Scientist: The target is a MobA-like NTP transferase domain-containing protein from Bacteroidota, possibly just one domain of it: MQATTTLKVEKNAHTCILMKWGVMILAAGEASRMGKAKMLLPFKKTTILAHLIEEIISVEPNIVQLVTGYYHDLIQAQINTDKVNIIQNQDYKLGMSSSITVGLTAMLKACPGLDVLVIVVSDQPFLNRAILLNLLNKQIQTTKGIIASTYNGVMGTPVLLSSAYFTHLCNLTGDKGARVILQQFPADIATIDFELGALDIDTKEDYEQLCKKLNEEDVD

The starting minibinder has 93 residues: QYSLTYASLSDPIRDLLDDQLEFFFGDDDEDDDEELRAAVIANSAMQIAYARYGLPIGELPDDFTFEDEDGNVYTAEDFAGFTIENFQALMAN

Structure prediction before any mutation:
């Protein structure tokens, strides 16, 4: 049988992950409810969060875990797929560490033997399947336990972590995220470039620039 | 009857509407920009209808109404021309 004779987008042609991997989406919001629903701003045909979920599903991870908080009911009502597990972190006010712990605990229960975790945040609108594939390919190339994204001279999300780091994630406290792990284990880190990961939508003007960029690319 | 008022919204839904209005209008007096205000209200109302009734965005019943904090009443006809793409095009210019 012929592989393909048409130009299909090879969704995962260069990735050979033989391990179980999952994506955790942190969408519990900030500690304050004032102006922190940026993930629910209109984006493409839905919201920033809904679009991000579609990008993640397109890479076909073994498990996708969405961690919600204050906006749980609004977010859950908008998710019309069985490809995303949703858990509400009722302790979201304790900080990002509590959301990571709640999410990872749920993922390990649903997918025992999870080997690799990718943590994403819900307010990086330009995260796409190409960036996620870059994380996976870099891990394969380097066999490092941590693959971080770089932007603005810093390392951050999305970040890929091997299961060797799951206990360290569960020991985080306060508003600390995976960045603490990056500081503790520099010898086991490789990076990918994600310049648009630094984009923050704090103002109407930021959102206007996002919309101008989308109009320039809406035929793609 | 699908009738919603600002006072009847749950705290997260009310905060979403307030956050979006504050995000697009802030403290300035842009009362002249009725097209943008209507678009922000339409987007919020559709998210509210989505959450409250499980309706897809853009599929509001003919008898849907929403009363905002100021007492302005919006009907399904007021939202009939709204799409997210039109909203994005408005914001791009």
């Amino acid at each position: 049988m012929q592989a393909t004779t048409t130009l299909k987008v090879e969704k995962n042609a260069h990735t050979c992950i033989l391990m179980k991997w999952g994506v955790m989406i942190l969408a519990a919001g900030e500690a304050s409810r004032m102006g922190k629903a940026k993930m629910l701003l209109p984006f493409k045909k839905t919201t920033i969060l809904a679009h991000l979920i579609e990008e993640i599903i397109s890479v076909e991870p073994n498990i996708v875990q969405l961690v919600t908080g204050y906006y749980h009911d609004l977010i859950q009502a908008q998710i019309n797929t069985d490809k995303v597990n949703i858990i509400q972190n009722q302790d979201y006010k304790l900080g990002m560490s509590s959301s990571i712990t709640v999410g990872l605990t749920a993922m390990l229960k649903a997918c025992p033997g999870l080997d690799v975790l990718v943590i994403v945040v819900s307010d990086q609108p330009f995260l796409n399947r190409a960036i996620l594939l870059n994380l996976l390919n870099k891990q394969i190339q380097t066999t490092k336990g941590i693959i971080a994204s770089t932007y603005n001279g810093v390392m951050g999300t999305p970040v890929l972590l091997s299961s060797a780091y799951f206990t360290h994630l569960c020991n985080l406290t306060g508003d600390k995220g995976a960045r603490v792990i990056l500081q503790q284990f520099p010898a086991d880190i490789a990076t990918i470039d994600f310049e648009l990961g630094a984009l923050d939508i704090d103002t109407k003007e930021d959102y206007e620039q996002l919309c101008k960029k989308l109009n320039e690319e809406d035929v793609d | 009857q699908y009738s919603l008022t600002y006072a009847s919204l749950s705290d997260p839904i009310r905060d979403l509407l307030d956050d979006q209005l504050e995000f697009f209008f802030g403290d300035d007096d842009e009362d002249d920009d009725e097209e943008l205000r209507a678009a922000v209200i339409a987007n919020s109302a559709m998210q509210i209808a989505y959450a409250r009734y499980g309706l897809p965005i853009g599929e509001l019943p003919d008898d849907f109404t929403f009363e905002d904090e100021d007492g302005n009443v919006y009907t399904a006809e007021d939202f009939a021309g709204f799409t997210i793409e039109n909203f994005q095009a408005l914001m791009a210019n």

Where does it sit?

Colleague: Across the target loop around Leu41 and Pro42, and the target helices carrying Leu74 and Tyr207. All structures and binding effects here come from evaluating computed interfaces, not from measurement.

Scientist: True or false: p.Phe24Tyr weakens the binder's hold.

Colleague: True, predicted binding is far weaker. Binder Phe24 rests against target Leu41 and Tyr207, whereas the mutant has no reliable placement. The added hydroxyl may be costly to bury there.

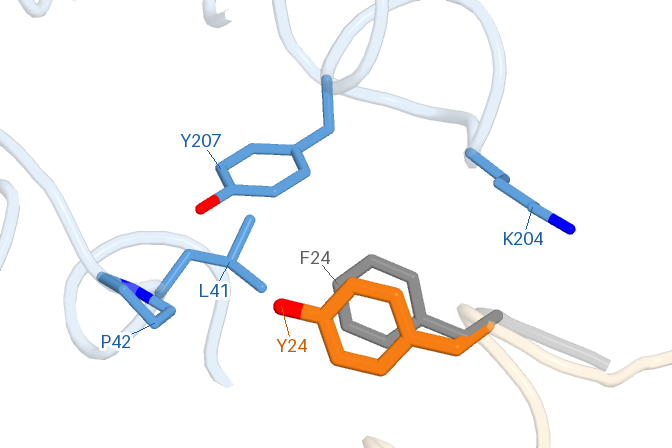
The p.Phe24Tyr edit, with the old side chain gray, the new one orange, and target residues including Leu41 and Tyr207 blue. Each close-up shows one of several predicted models, with close polar atoms joined by dashes; some don't hold up in repeat predictions, and the text doesn't count them.

Scientist: Would p.Phe23Gln hurt how the binder sticks?

Colleague: Yes, it's predicted to hurt badly. Binder Phe23 contacts target Leu41, Thr203, Lys204 and Tyr207. With glutamine, no convincing complex emerges, probably because a polar amide cannot replace that broad hydrophobic ring.

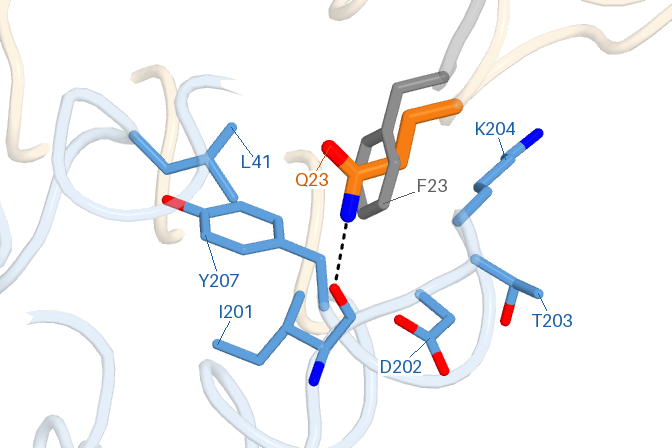
The p.Phe23Gln edit beside target Leu41, Thr203, Lys204 and Tyr207.

Scientist: Say we introduce p.Ser3Glu. Gain, loss, or no real change?

Colleague: No real change is predicted. Neither residue at this binder strand position keeps contact with the target. The starting design remains the parent sequence.

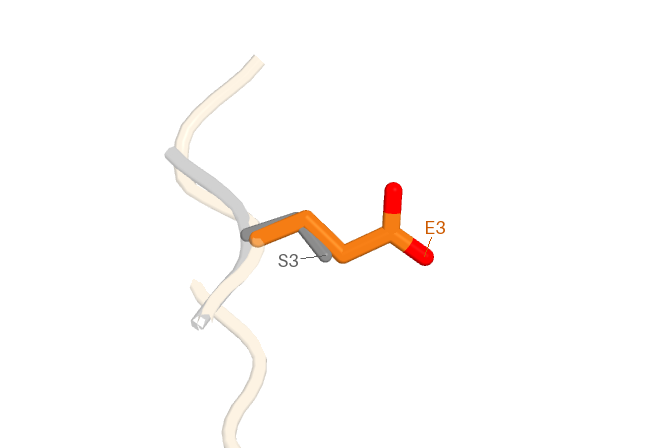
The p.Ser3Glu edit, with no target residue nearby.

Scientist: Is binding preserved, improved, or reduced following p.Ile84Pro?

Colleague: Improved, by prediction, so this mutant becomes the parent sequence. In the binder's fourth helix, isoleucine meets target Pro42, Lys44 and Lys45, while proline meets Lys45 and Thr46. Binder Glu85 gains contact with both lysines, although binder Gln20 loses its hydrogen bond to the target Leu40 backbone. Proline's rigidity may seat the helix better against the loop.

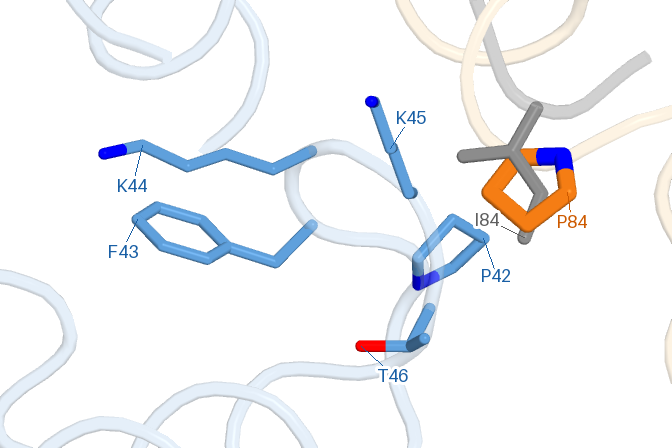
The p.Ile84Pro edit against target Pro42 through Thr46.

Scientist: Is binding diminished in the p.Asp19Ser mutant?

Colleague: No, computed binding is about level. Binder Asp19 lies against target Lys36, while serine only grazes target Ala37 and Tyr71. A hydrogen bond from binder Gln47 to target Gln78 also goes, so neither lost contact seems essential.

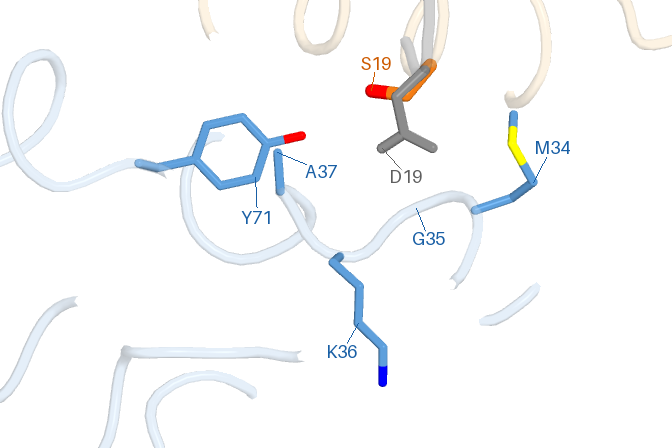
The p.Asp19Ser edit near target Lys36, Ala37 and Tyr71.

Scientist: True or false: p.Phe24His makes a weaker binder.

Colleague: True, it is predicted to be weaker. Phenylalanine's packing with target Leu41 and Tyr207 gives way to an uncertain placement. Histidine keeps a ring but, like tyrosine, brings polarity that this patch may not tolerate.

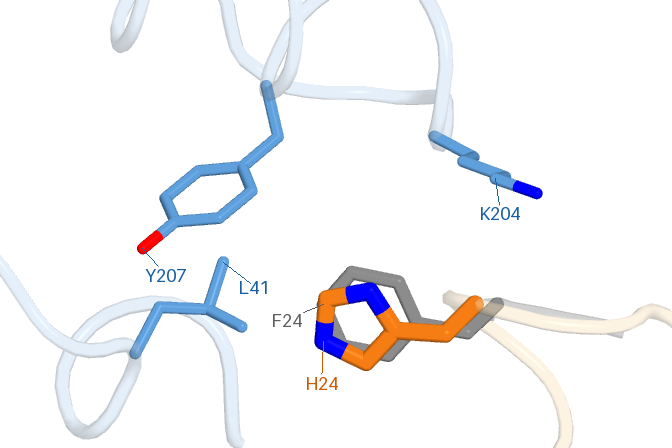
The p.Phe24His edit beside target Leu41, Lys204 and Tyr207.

Scientist: Would p.Phe24Glu hurt binding?

Colleague: Yes, a large loss is expected. The ring against target Leu41 and Tyr207 is gone, and the mutant docks unreliably. Burying a charge there is probably expensive, consistent with the other polar replacements.

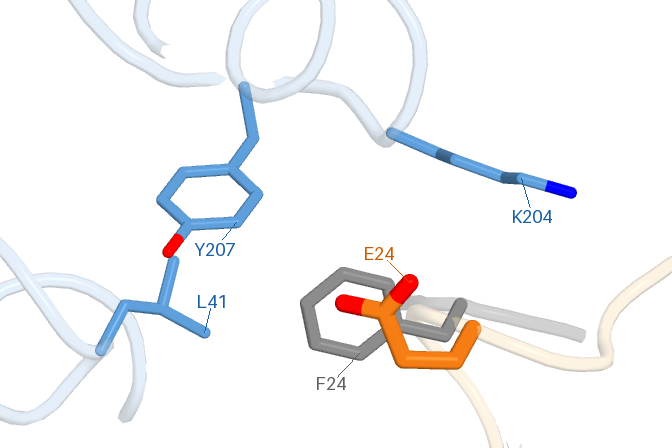
The p.Phe24Glu edit beside target Leu41, Lys204 and Tyr207.

Scientist: Suppose we make p.Pro12Leu. Gain, loss, or neither?

Colleague: A large predicted loss. Binder Pro12 sits against target Tyr70, and leucine leaves no dependable binding arrangement. Proline's compact ring may suit the aromatic surface, or its constrained backbone may shape the binder's first helix.

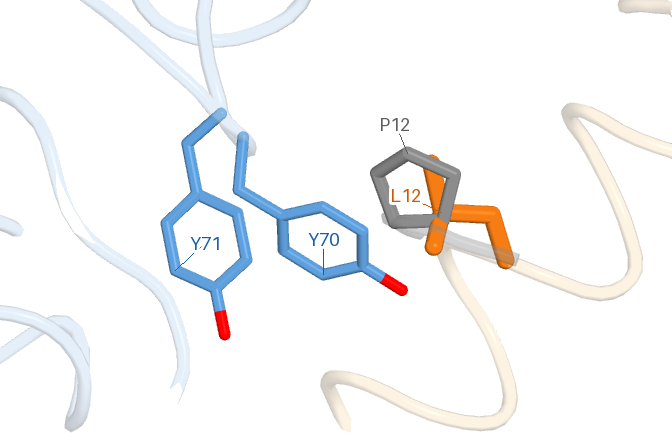
The p.Pro12Leu mutant laid onto the earlier pose, near target Tyr70 and Tyr71.

Scientist: Does p.Leu36His preserve, improve, or reduce binding?

Colleague: It preserves modelled binding. Binder Leu36 only brushes target Lys204, and histidine has no lasting contact, suggesting a peripheral position. Binder Met91 also loses contact with target Lys204, Glu208 and Cys211, at no evident cost.

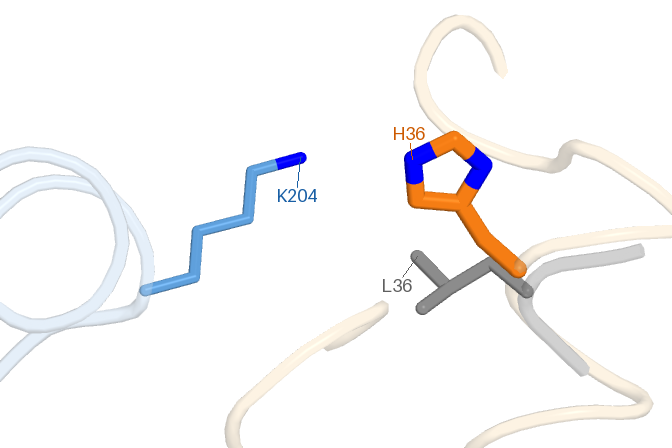
The p.Leu36His edit near target Lys204.

Scientist: Does p.Ala92Met diminish binding?

Colleague: No, predicted binding hardly moves. Methionine keeps alanine's contacts with target Cys211 and Lys212 and reaches Asn215, while binder Met91 loses target Lys204. There seems to be room for bulk, but little reward.

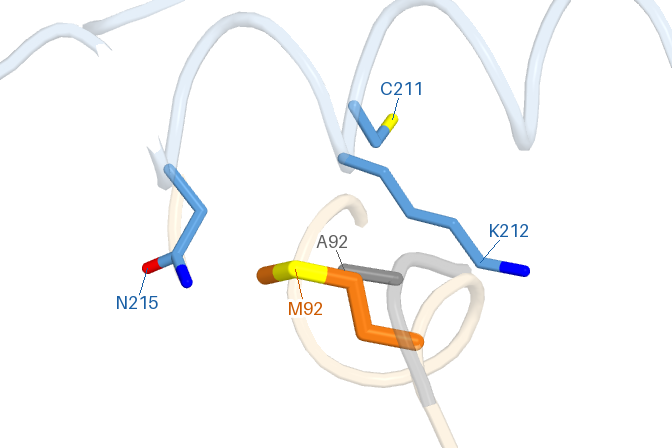
The p.Ala92Met edit beside target Cys211, Lys212 and Asn215.

Scientist: True or false: p.Asp19Trp/p.Phe23Asn weakens binding.

Colleague: True, the predicted drop is large. In the parent sequence, Asp19 touches target Lys36, and Phe23 spans target Leu41, Ile201 through Lys204, and Tyr207. The mutant cannot be placed with confidence. Losing phenylalanine is a plausible cause, given the glutamine result, but tryptophan's effect isn't isolated.

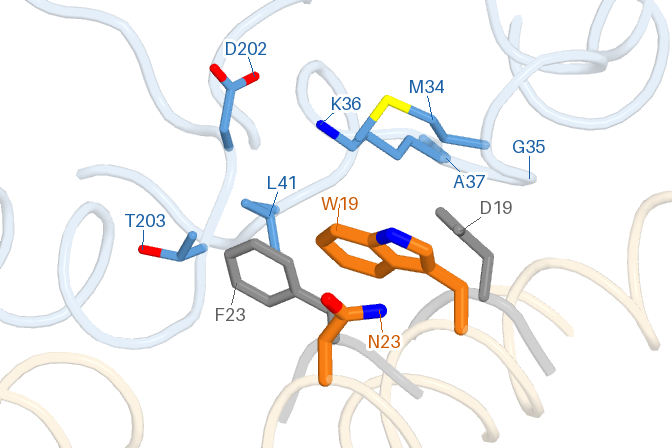
The p.Asp19Trp/p.Phe23Asn edits near target Lys36, Leu41, Asp202 and Thr203.

Scientist: Would p.Ile13Ser hurt the binder's grip?

Colleague: No, it's predicted to help greatly, and this mutant becomes the parent sequence. Isoleucine presses against target Leu74, which serine scarcely reaches, while binder Pro12 gains target Tyr71. A smaller side chain may let the helix settle better, though the contacts alone don't explain so large a gain.

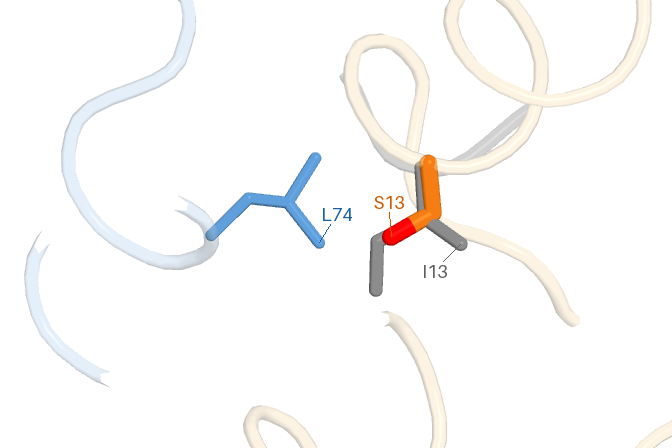
The p.Ile13Ser edit beside target Leu74.

Scientist: Say we engineer in p.Tyr50Ala/p.Gln88Met. Gain, loss, or no real change?

Colleague: A predicted gain, and both edits join the parent sequence. Binder position 50 only skims target Ala77 either way. Binder Gln88 contacts target Phe43, Lys44 and Cys211, hydrogen bonding to the Lys44 backbone. Methionine instead lies among target Pro42, Phe43, Cys211 and Leu214, while binder Glu85 gains a backbone-to-backbone hydrogen bond with target Lys44. Flexible, nonpolar methionine plausibly suits that patch, but neither edit can take sole credit.

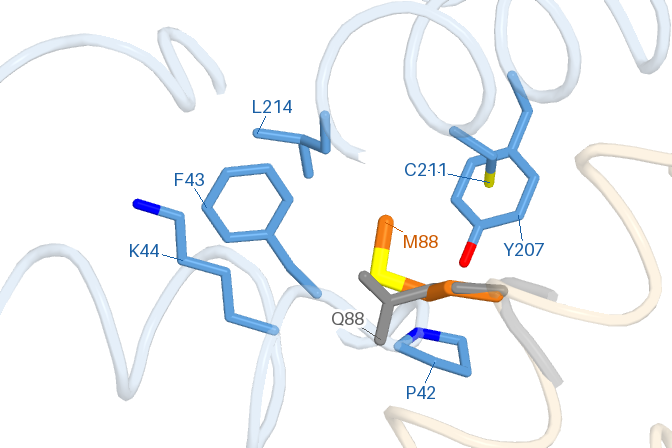
The p.Gln88Met edit among target Pro42, Phe43, Lys44, Cys211 and Leu214.

Scientist: Is binding preserved, improved, or reduced with p.Asp11Tyr?

Colleague: Sharply reduced, in the prediction. Aspartate makes glancing contact with target Tyr70, whereas tyrosine meets target Arg33 and the binder sits differently. The bulky ring may be incompatible with the earlier arrangement.

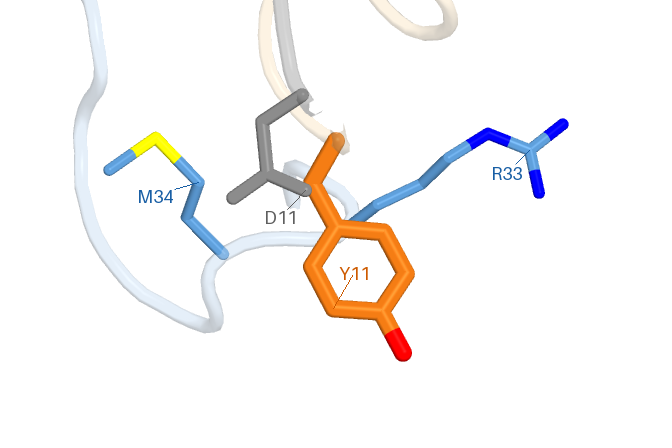
The p.Asp11Tyr edit near target Arg33 and Met34, with the old binder laid onto the new pose.

Scientist: Is binding diminished in the p.Asn43Phe/p.Ile57Phe mutant?

Colleague: No, it's expected to stay similar. Binder position 43 keeps target Pro42 and adds Leu41 and Thr47, while binder position 57 keeps target Gln78 and adds Thr46. However, binder Gln20 loses target Leu41, and binder Phe24 loses target Lys204. These changes may cancel, and the parent sequence stays.

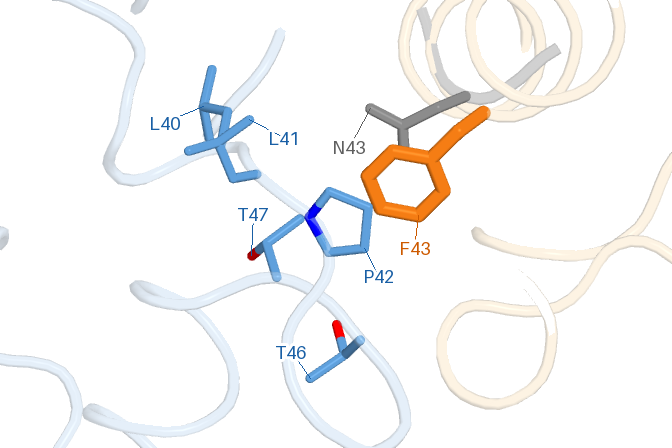
The p.Asn43Phe edit beside target Leu41, Pro42 and Thr47.

Scientist: True or false: p.Asp15Asn weakens binding.

Colleague: False; predicted binding barely shifts. Both residues rest on target Tyr70, and the hydrogen bond moves from there to target Tyr71. The negative charge appears dispensable.

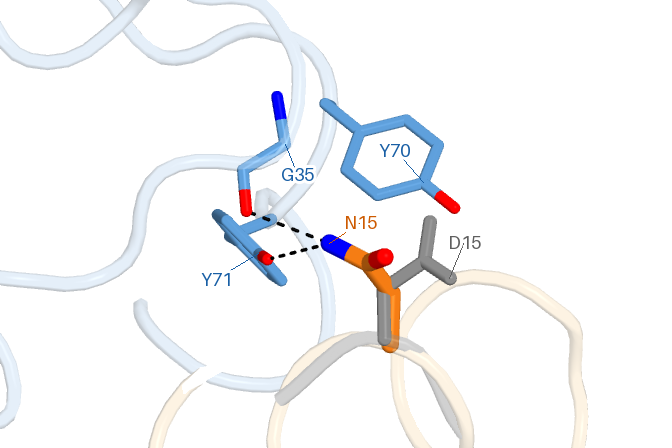
The p.Asp15Asn edit beside target Tyr70 and Tyr71.

Scientist: Would p.Glu34Pro hurt binding?

Colleague: No, no real effect is predicted. This position in the binder's second helix has no persistent target contact with either residue, although binder Gln20 loses target Leu41 in the mutant.

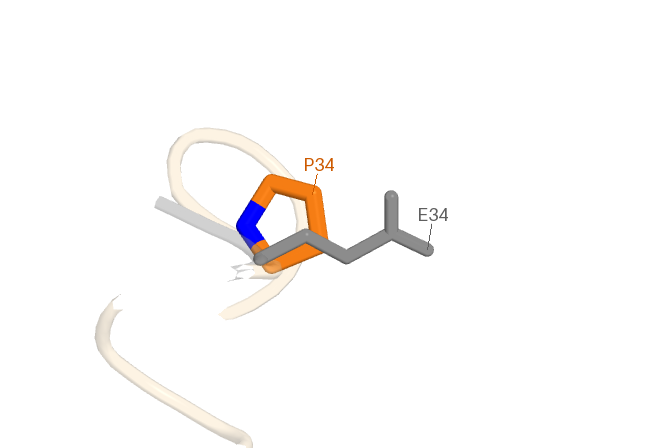
The p.Glu34Pro edit, with no target residue nearby.

Scientist: Which design comes out best?

Colleague: The one carrying p.Ile13Ser/p.Tyr50Ala/p.Ile84Pro/p.Gln88Met, with a confidently modelled interface and far better predicted binding than the start: QYSLTYASLSDPSRDLLDDQLEFFFGDDDEDDDEELRAAVIANSAMQIAAARYGLPIGELPDDFTFEDEDGNVYTAEDFAGFTPENFMALMAN

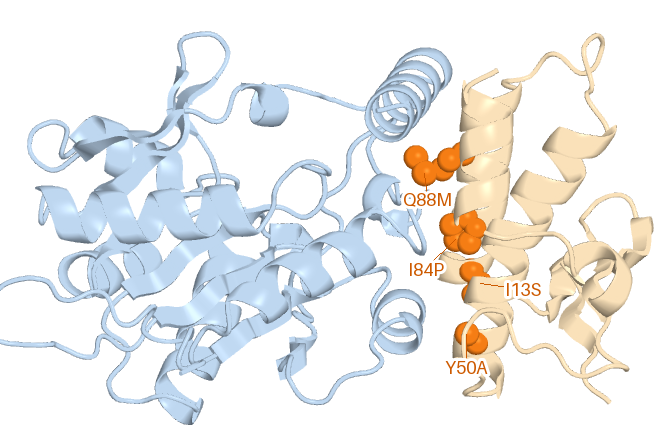
The final complex, with the target pale blue, the binder pale orange, and side chains that differ from the start as orange spheres.

Scientist: So what does this target want from a binder?

Colleague: The predictions favor phenylalanines at binder positions 23 and 24, against target Leu41 and Tyr207. They favor binder Pro12 against target Tyr70 and Tyr71, with a small serine at binder position 13. Along the target loop, they favor proline at binder position 84 and nonpolar methionine at 88, the latter assessed only alongside alanine at 50.

Binder Leu16, Phe87 and Met91 add hydrophobic packing, and binder Gln47 hydrogen bonds to the target Leu40 backbone, though no edit tests them. Extra bulk at binder positions 43 and 57 together, or at 92, brings no clear benefit. Above all, the predictions favor avoiding polar replacements at binder positions 23 and 24, leucine at 12, and tyrosine at 11.